Changes to a minibinder against an HTH iclR-type domain-containing protein

The binder covers a surface formed mainly by a helix near the target's C-terminus, the loop that follows it, and a stretch near the N-terminus. Small and nonpolar side chains lie along this surface, with arginines around them. The target is an HTH iclR-type domain-containing protein from Actinomycetota, and the binder is a helical protein of 73 residues. Every structure and outcome described here is a model's prediction of the interface, and none is a laboratory measurement.

Target sequence: MAGPRMTLPTQLVLRTLMTDPTREYYGLEICAEAGLPSGTIHPILARLERVGWLRSRWEEVDPVREGRPRRRYYSIDPASVAPVRAALHRADRSATALAHLRPRLAGER

Starting binder sequence: MSKKELIKEILSIIENSDEFKKLKKENPDFEKDYKKVKKSLKKLSYDELENAKDNISDDMELLYKYLEKKEKQ

Predicted starting complex, target first:
Amino acid sequence: MAGPRMTLPTQLVLRTLMTDPTREYYGLEICAEAGLPSGTIHPILARLERVGWLRSRWEEVDPVREGRPRRRYYSIDPASVAPVRAALHRADRSATALAHLRPRLAGER
Amino acid sequence: MSKKELIKEILSIIENSDEFKKLKKENPDFEKDYKKVKKSLKKLSYDELENAKDNISDDMELLYKYLEKKEKQ
């Protein structure tokens, strides 16, 4: 029943995917949206798929015809949306408890 | 390990960091803000405290990025 370890990079990946949990995202898109390098993202995606929170599929195209490699698409497993949301909520409490360590931005009260 | 001991460990990590020393010098509300951090940590469960420890051990800049994204969502 325990989910994967909710490191900050893992939280960023899942928060990206939870923007629209019914949508499929490809790897480079997740990197750009989460603001993390590919070498950080791919082990996280593999781990999340292994625990059953994500699904993946290969793009249905002919790479020779398209002139590029096939993309791998990831989506949140529909049965896992609620457990993912709950895990993010708990992890969010941890990050929020540390929020007052953040330097105040110019113009903030 | 108890929650009290885990909180002490978290605070020790924070207090020994270069980021904490910089904030202490530069933030005029530092004592008030740090008191809020201590208060908030006491409200967390044991599992949430372990995650908080991981957050501050990994990368403080990444923590700030996460908090900014959360505020915009």

At the start, the binder's third helix lies against target Ala97, His100 and Leu101. The loop after it and the beginning of the fourth helix meet target Arg93 and Ser94, while the rest of that helix reaches target Leu8, Pro9 and Arg102, among others. Each mutant is made from, and compared with, the working design, meaning the best one so far. All changes are in the binder.

The first mutant has tryptophan in place of Ser40, in the third helix, and its predicted affinity is lower. The serine rests against target Ala97, whereas with tryptophan the model cannot place the binder reliably. A small residue facing an alanine suggests closely apposed helices, with little room for an indole ring. Ser40 stays.

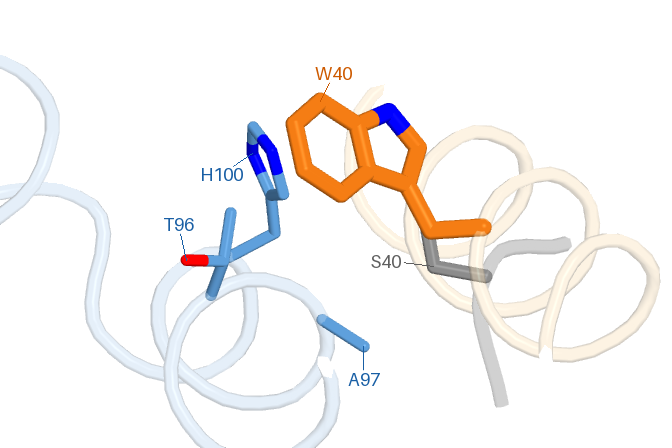
Tryptophan in place of Ser40 near target Thr96, Ala97 and His100, with the old side chain gray, the new one orange and the target's residues blue. Here and below, any dashes link polar atoms that lie close in one sampled model; the description keeps to bonds found in a majority of the models.

With glutamate in place of Asp33 in the third helix and phenylalanine in place of Glu71 in the fourth, predicted affinity is about the same. Asp33 lies against target His100 and forms a salt bridge with Arg104; the longer glutamate instead hydrogen-bonds to His100 and touches Pro103. Glu71 pairs with target Arg102, but phenylalanine finds no lasting partner. Elsewhere, binder Asn55 gains a hydrogen bond to target Gln11, and binder Leu23 leaves target Leu101 and Pro103. Gains and losses may offset each other, and neither change is kept.

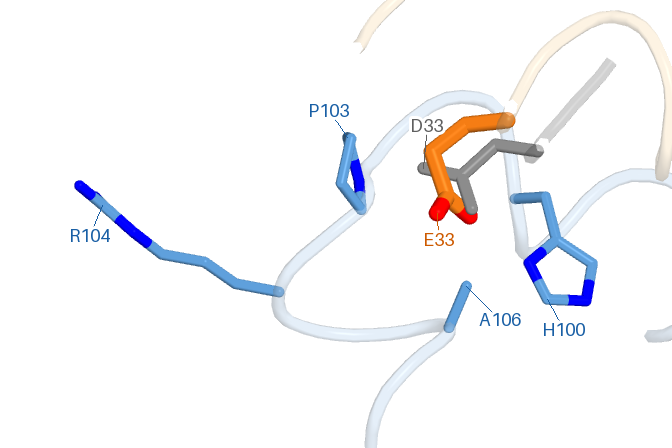
Glutamate in place of Asp33, with target His100, Pro103 and Arg104.

Phenylalanine in place of Leu44, in the loop between the third and fourth helices, makes the binder far less likely to bind, by the model. Leucine sits against target Arg93 and Ala97, and the mutant has no well-defined bound position. Since both side chains are nonpolar, the difficulty probably lies in the shape of the rigid ring. The leucine remains.

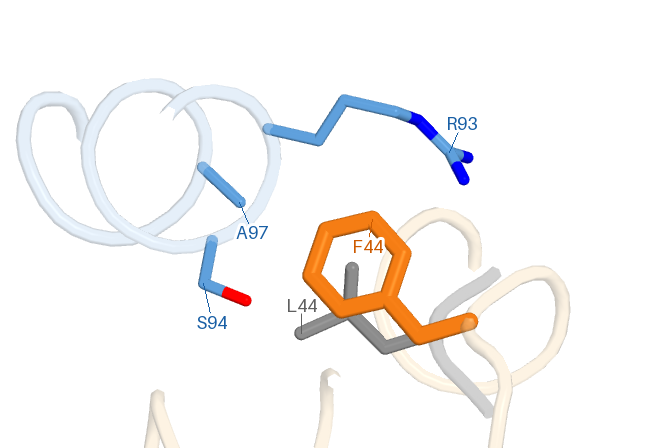
Phenylalanine in place of Leu44, with target Arg93, Ser94 and Ala97.

Another mutant carries glutamate in place of Asn51 and glutamine in place of Ala52, both early in the fourth helix. Predicted affinity falls sharply. Both original residues contact target Ser94, the asparagine through a hydrogen bond, and no dependable complex emerges once they are replaced. Longer polar side chains may be hard to bury here, though either change could be responsible. The pair is discarded.

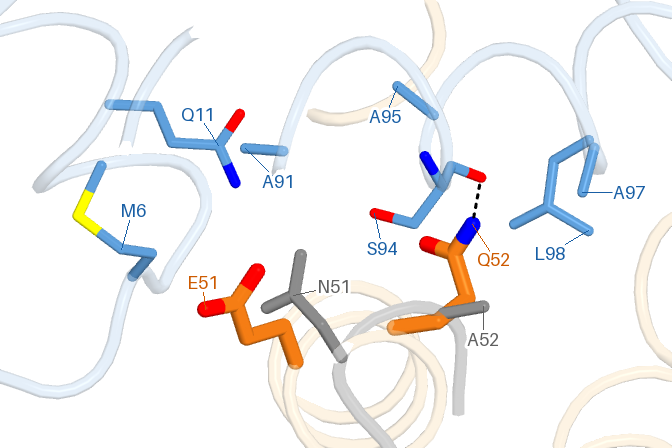
Glutamate in place of Asn51 and glutamine in place of Ala52, with target Met6, Ala91, Ser94 and Leu98.

Leucine in place of Asp33 leaves predicted affinity essentially unchanged. The salt bridge to target Arg104 disappears, the leucine only grazes target His100, and binder Tyr66 loses its hydrogen bond to target Asp92. The bridge therefore seems to contribute little, as is common for ion pairs open to water. The working design keeps its aspartate.

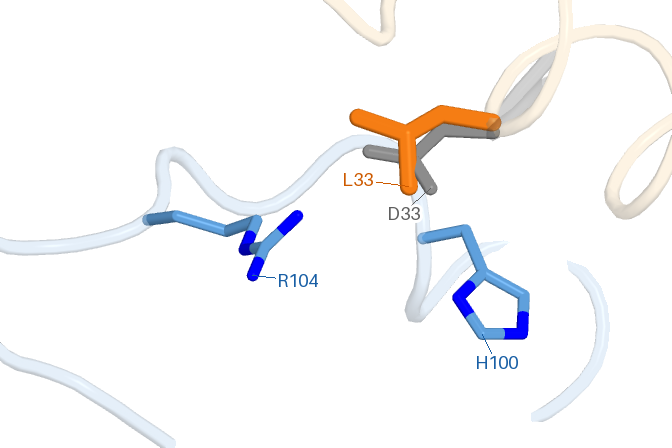
Leucine in place of Asp33, with target His100 and Arg104.

With isoleucine in place of Asn51, predicted affinity rises. Where asparagine engages only target Ser94, isoleucine gives up the hydrogen bond and fits against Met6, Arg90, Ala91 and Ser94. Methionine, alanine and the hydrocarbon stem of arginine offer a largely nonpolar surface, which plausibly suits a branched aliphatic residue. Binder Asn55 also gains a hydrogen bond to target Gln11, while binder Lys70 loses its salt bridge to target Asp92. This mutant becomes the working design.

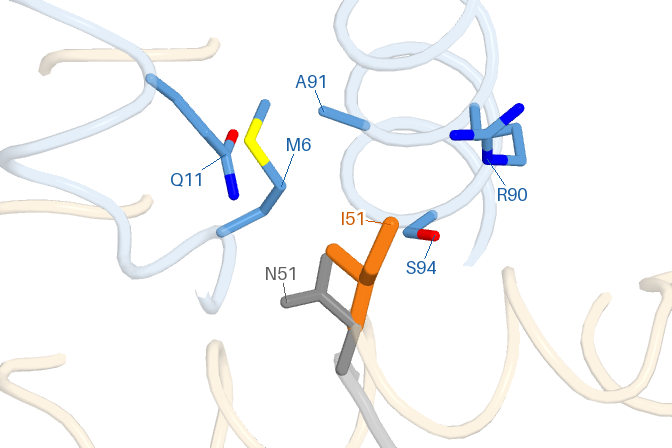
Isoleucine in place of Asn51, with target Met6, Arg90, Ala91 and Ser94.

Tryptophan in place of Leu44 gives a much lower predicted affinity. The leucine's packing against target Arg93 and Ala97 gives way to an uncertain arrangement of the two chains. Like phenylalanine, tryptophan appears to be a poor fit for the space beside the target helix, and it is not adopted.

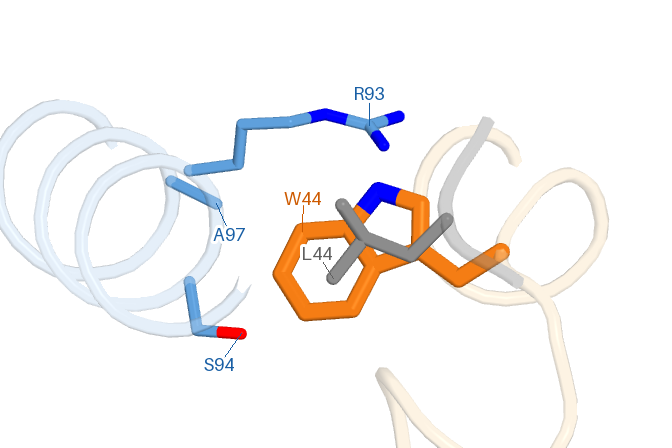
Tryptophan in place of Leu44, with target Arg93, Ser94 and Ala97.

A mutant with glutamine in place of Glu48 and aspartate in place of Tyr64, toward opposite ends of the fourth helix, is much less likely to bind, by the model. Glu48 lies along target Arg90 and Arg93, forms a salt bridge with Arg93, and makes a hydrogen bond involving backbone with Ser94. Tyr64 covers target Arg102 and Pro103. The mutant cannot be positioned with any certainty, and the missing charge cannot be separated from the missing ring as a cause. Both changes are dropped.

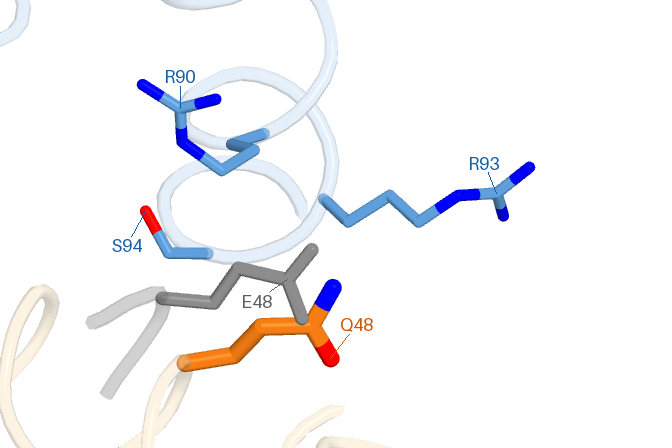
Glutamine in place of Glu48, with target Arg90, Arg93 and Ser94.

Phenylalanine in place of Leu23, in the second helix, is combined with leucine in place of Glu48. Predicted affinity is far lower. Position 23 moves from target Leu101 and Pro103 to His100 and Leu101. Leu48 preserves the glutamate's packing and its hydrogen bond with target Ser94, but cannot form the salt bridge. Binder Lys43 and Leu44 also lose their hold on target Arg93, and binder Ile51 its contact with target Arg90. This loosening suggests that the acid organizes the region around it, although Phe23 may share the blame. The working design is unaltered.

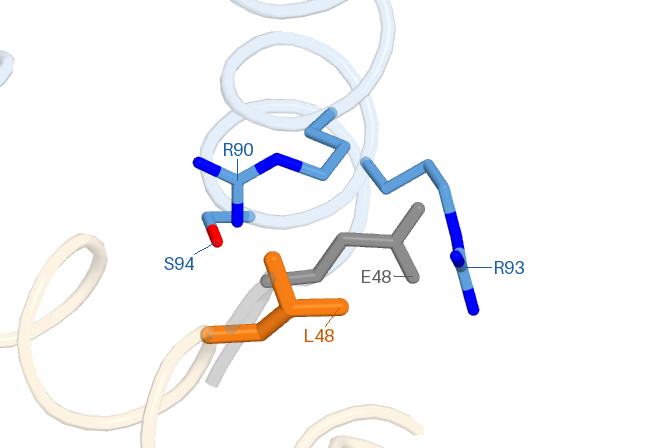
Leucine in place of Glu48, with target Arg90, Arg93 and Ser94.

When leucine in place of Glu48 is paired with alanine in place of Leu62, farther along the fourth helix, predicted affinity again falls steeply. The model settles on no clear binding mode. The changes remove both the charge facing target Arg93 and most of a side chain resting on target Leu8 and Pro9, so two separate patches may be weakened. Neither is carried forward.

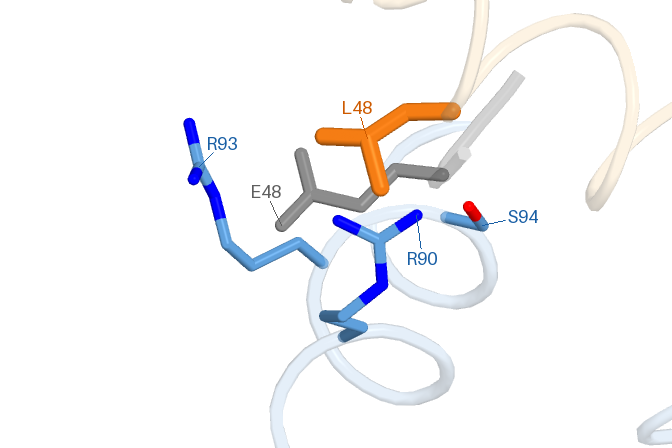
Leucine in place of Glu48, drawn beside target Arg90, Arg93 and Ser94.

Tyrosine in place of Asp58, midway along the fourth helix, makes the binder more likely to bind, by the model. Aspartate hardly reaches target Thr7, Leu8 and Pro9, whereas tyrosine lies against Leu8 and Pro9. Aromatic rings pack well on proline and leucine, and covering this nonpolar patch is a likely source of the gain. Binder Tyr64 also picks up a contact with target Leu101. Tyr58 enters the working design.

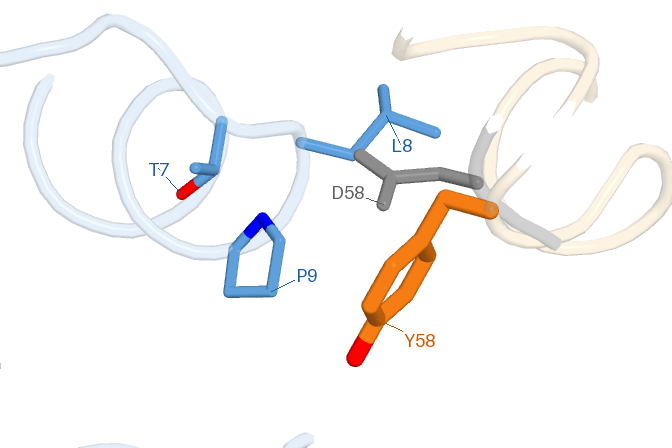
Tyrosine in place of Asp58, with target Thr7, Leu8 and Pro9.

In the same helix, glutamate in place of Asp59 together with tyrosine in place of Leu62 gives a higher predicted affinity, and the binder shifts on the target. Asp59 only brushes target Leu8, but Glu59 lies against Leu98 and Arg102 and forms a salt bridge with the arginine. Position 62 leaves target Leu8, Pro9, Leu12 and Leu36, and its new ring also meets Arg102. An acid and an aromatic ring are both natural partners for arginine, but neither can be credited alone.

In the shifted arrangement, binder Ser40 hydrogen-bonds to target His100 and binder Ala52 touches target Leu98, while binder Lys32 comes near the like charge of target Arg104. Binder Ile14, Leu44 and Asn55 lose their links to target Leu101, Ala97 and Gln11, respectively. Both changes are carried forward.

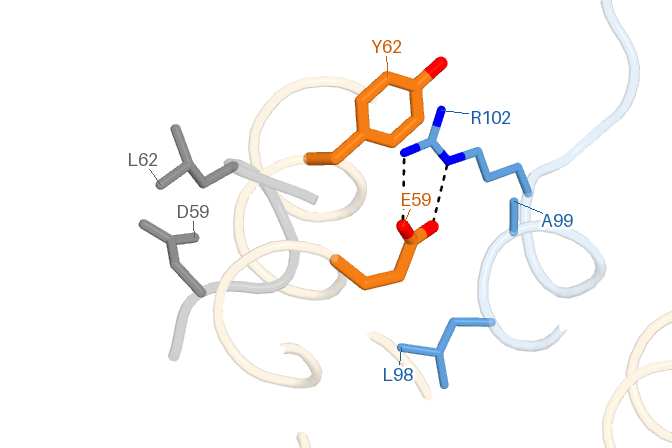
Glutamate in place of Asp59 and tyrosine in place of Leu62, with target Leu98, Ala99 and Arg102 and the old binder laid onto the new pose.

The next mutant has isoleucine in place of Ser40 and tyrosine in place of Asp47, at the start of the fourth helix. Its predicted affinity is much lower. Isoleucine contacts target Ala97 and His100 but cannot make the serine's hydrogen bond to the histidine. Tyr47 lies on target Arg90, which the aspartate scarcely touches. The added packing may not repay the loss of a hydrogen bond and of an acid near an arginine, though the contacts do not fully explain so large a fall. The mutant is set aside.

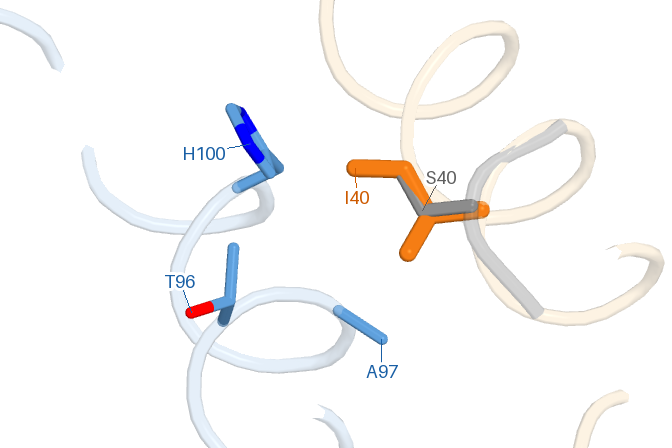
Isoleucine in place of Ser40, with target Thr96, Ala97 and His100.

With tyrosine in place of Ser40 and valine in place of Leu44, the binder is far less likely to bind, by the model. No trustworthy complex replaces the one in which Ser40 meets target Ala97 and His100 and Leu44 meets target Arg93. Tyrosine may crowd the target helix, valine may be too short to reach it, or both. Serine and leucine are retained.

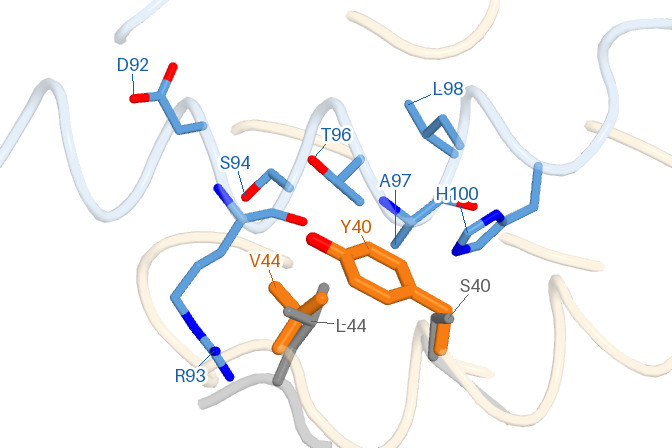
Tyrosine in place of Ser40 and valine in place of Leu44, laid onto the earlier design's pose, with target Arg93, Ala97 and His100.

Asparagine in place of Ile51, along with isoleucine in place of Leu63 in the same helix, lowers predicted affinity. The restored asparagine hydrogen-bonds to target Ser94 and the backbone of Met6 and still touches Ala91, but it no longer packs against Met6 or Arg90. Ile63 keeps the leucine's contact with target Leu101 and loses Arg102. The result agrees with the earlier preference for nonpolar packing at position 51, although the second change may contribute. Ile51 and Leu63 stay.

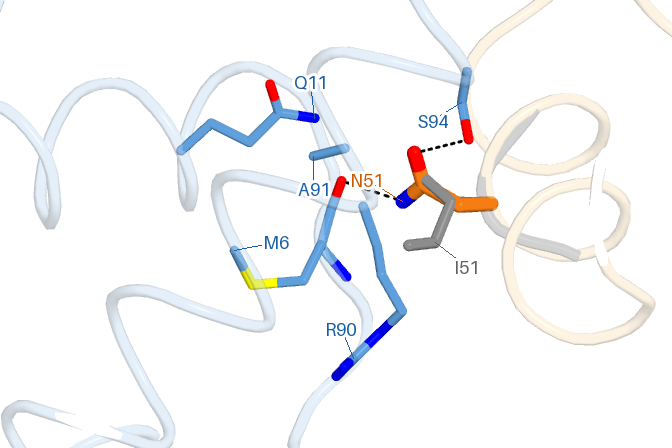
Asparagine in place of Ile51, with target Met6, Arg90, Ala91 and Ser94.

For a mutant with tyrosine in place of Leu44 and asparagine in place of Ile56, in the fourth helix, predicted affinity falls a long way. Leu44 rests on target Arg93 and Ile56 only skims target Leu98; after the changes, the binder's placement is unresolved. The outcome is consistent with the other aromatic residues at position 44, but a polar residue at 56 might also disturb the binder's own packing. Neither change is kept.

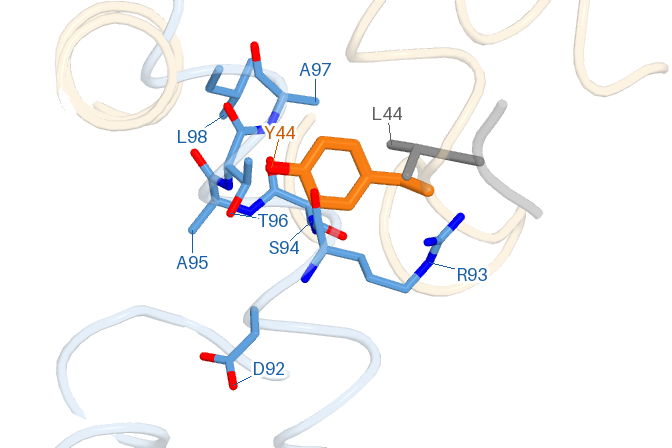
Tyrosine in place of Leu44, laid onto the earlier design's pose, with target Arg93, Ser94 and Ala97.

Lysine in place of Glu48 makes predicted affinity far lower. The glutamate's salt bridge to target Arg93 is no longer possible, and the model finds no convincing way to dock the binder. A positive charge beside target Arg90 and Arg93 would be expected to repel them. This single change shows that the position matters in its own right, and the glutamate stays.

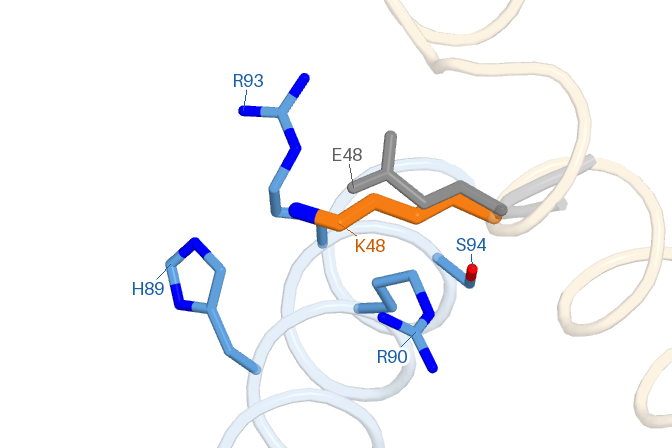
Lysine in place of Glu48, laid onto the earlier design's pose, with target Arg90, Arg93 and Ser94.

The best design overall carries isoleucine in place of Asn51, tyrosine in place of Asp58, glutamate in place of Asp59 and tyrosine in place of Leu62. Its predicted affinity is far higher than that of the starting binder, and its interface is modelled with confidence.

Final binder sequence: MSKKELIKEILSIIENSDEFKKLKKENPDFEKDYKKVKKSLKKLSYDELEIAKDNISYEMEYLYKYLEKKEKQ

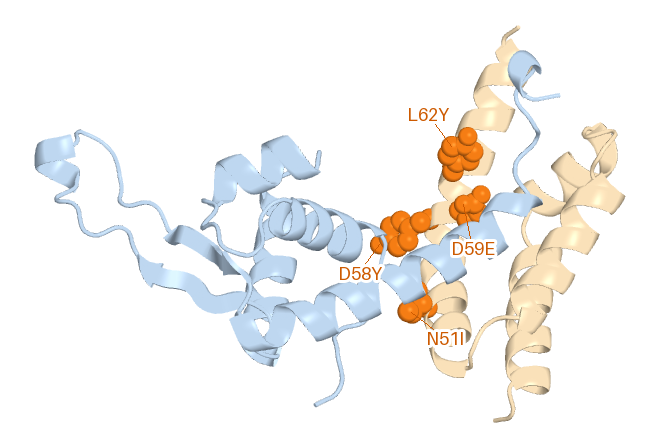
The whole final complex, with the target pale blue, the binder pale orange and the side chains that differ from the start as orange spheres.

The predictions favor a binder that combines close nonpolar packing with acids directed at particular target arginines. Around target Arg93 and Ser94, they favor glutamate at binder position 48 and leucine at 44. Along the fourth helix, they favor a branched nonpolar residue at 51 against target Met6 and Ala91, an aromatic ring at 58 over target Leu8 and Pro9, and glutamate at 59 with tyrosine at 62, tested only as a pair, around target Arg102. Facing target Ala97 and His100, a small serine at 40 is preferred, while position 33 tolerates the loss of its charge. They argue against bulk at 40, aromatic rings at 44 and a positive charge at 48. Neutral residues at 48 and long polar residues at 51 and 52 also look unfavorable, though that evidence comes only from paired changes.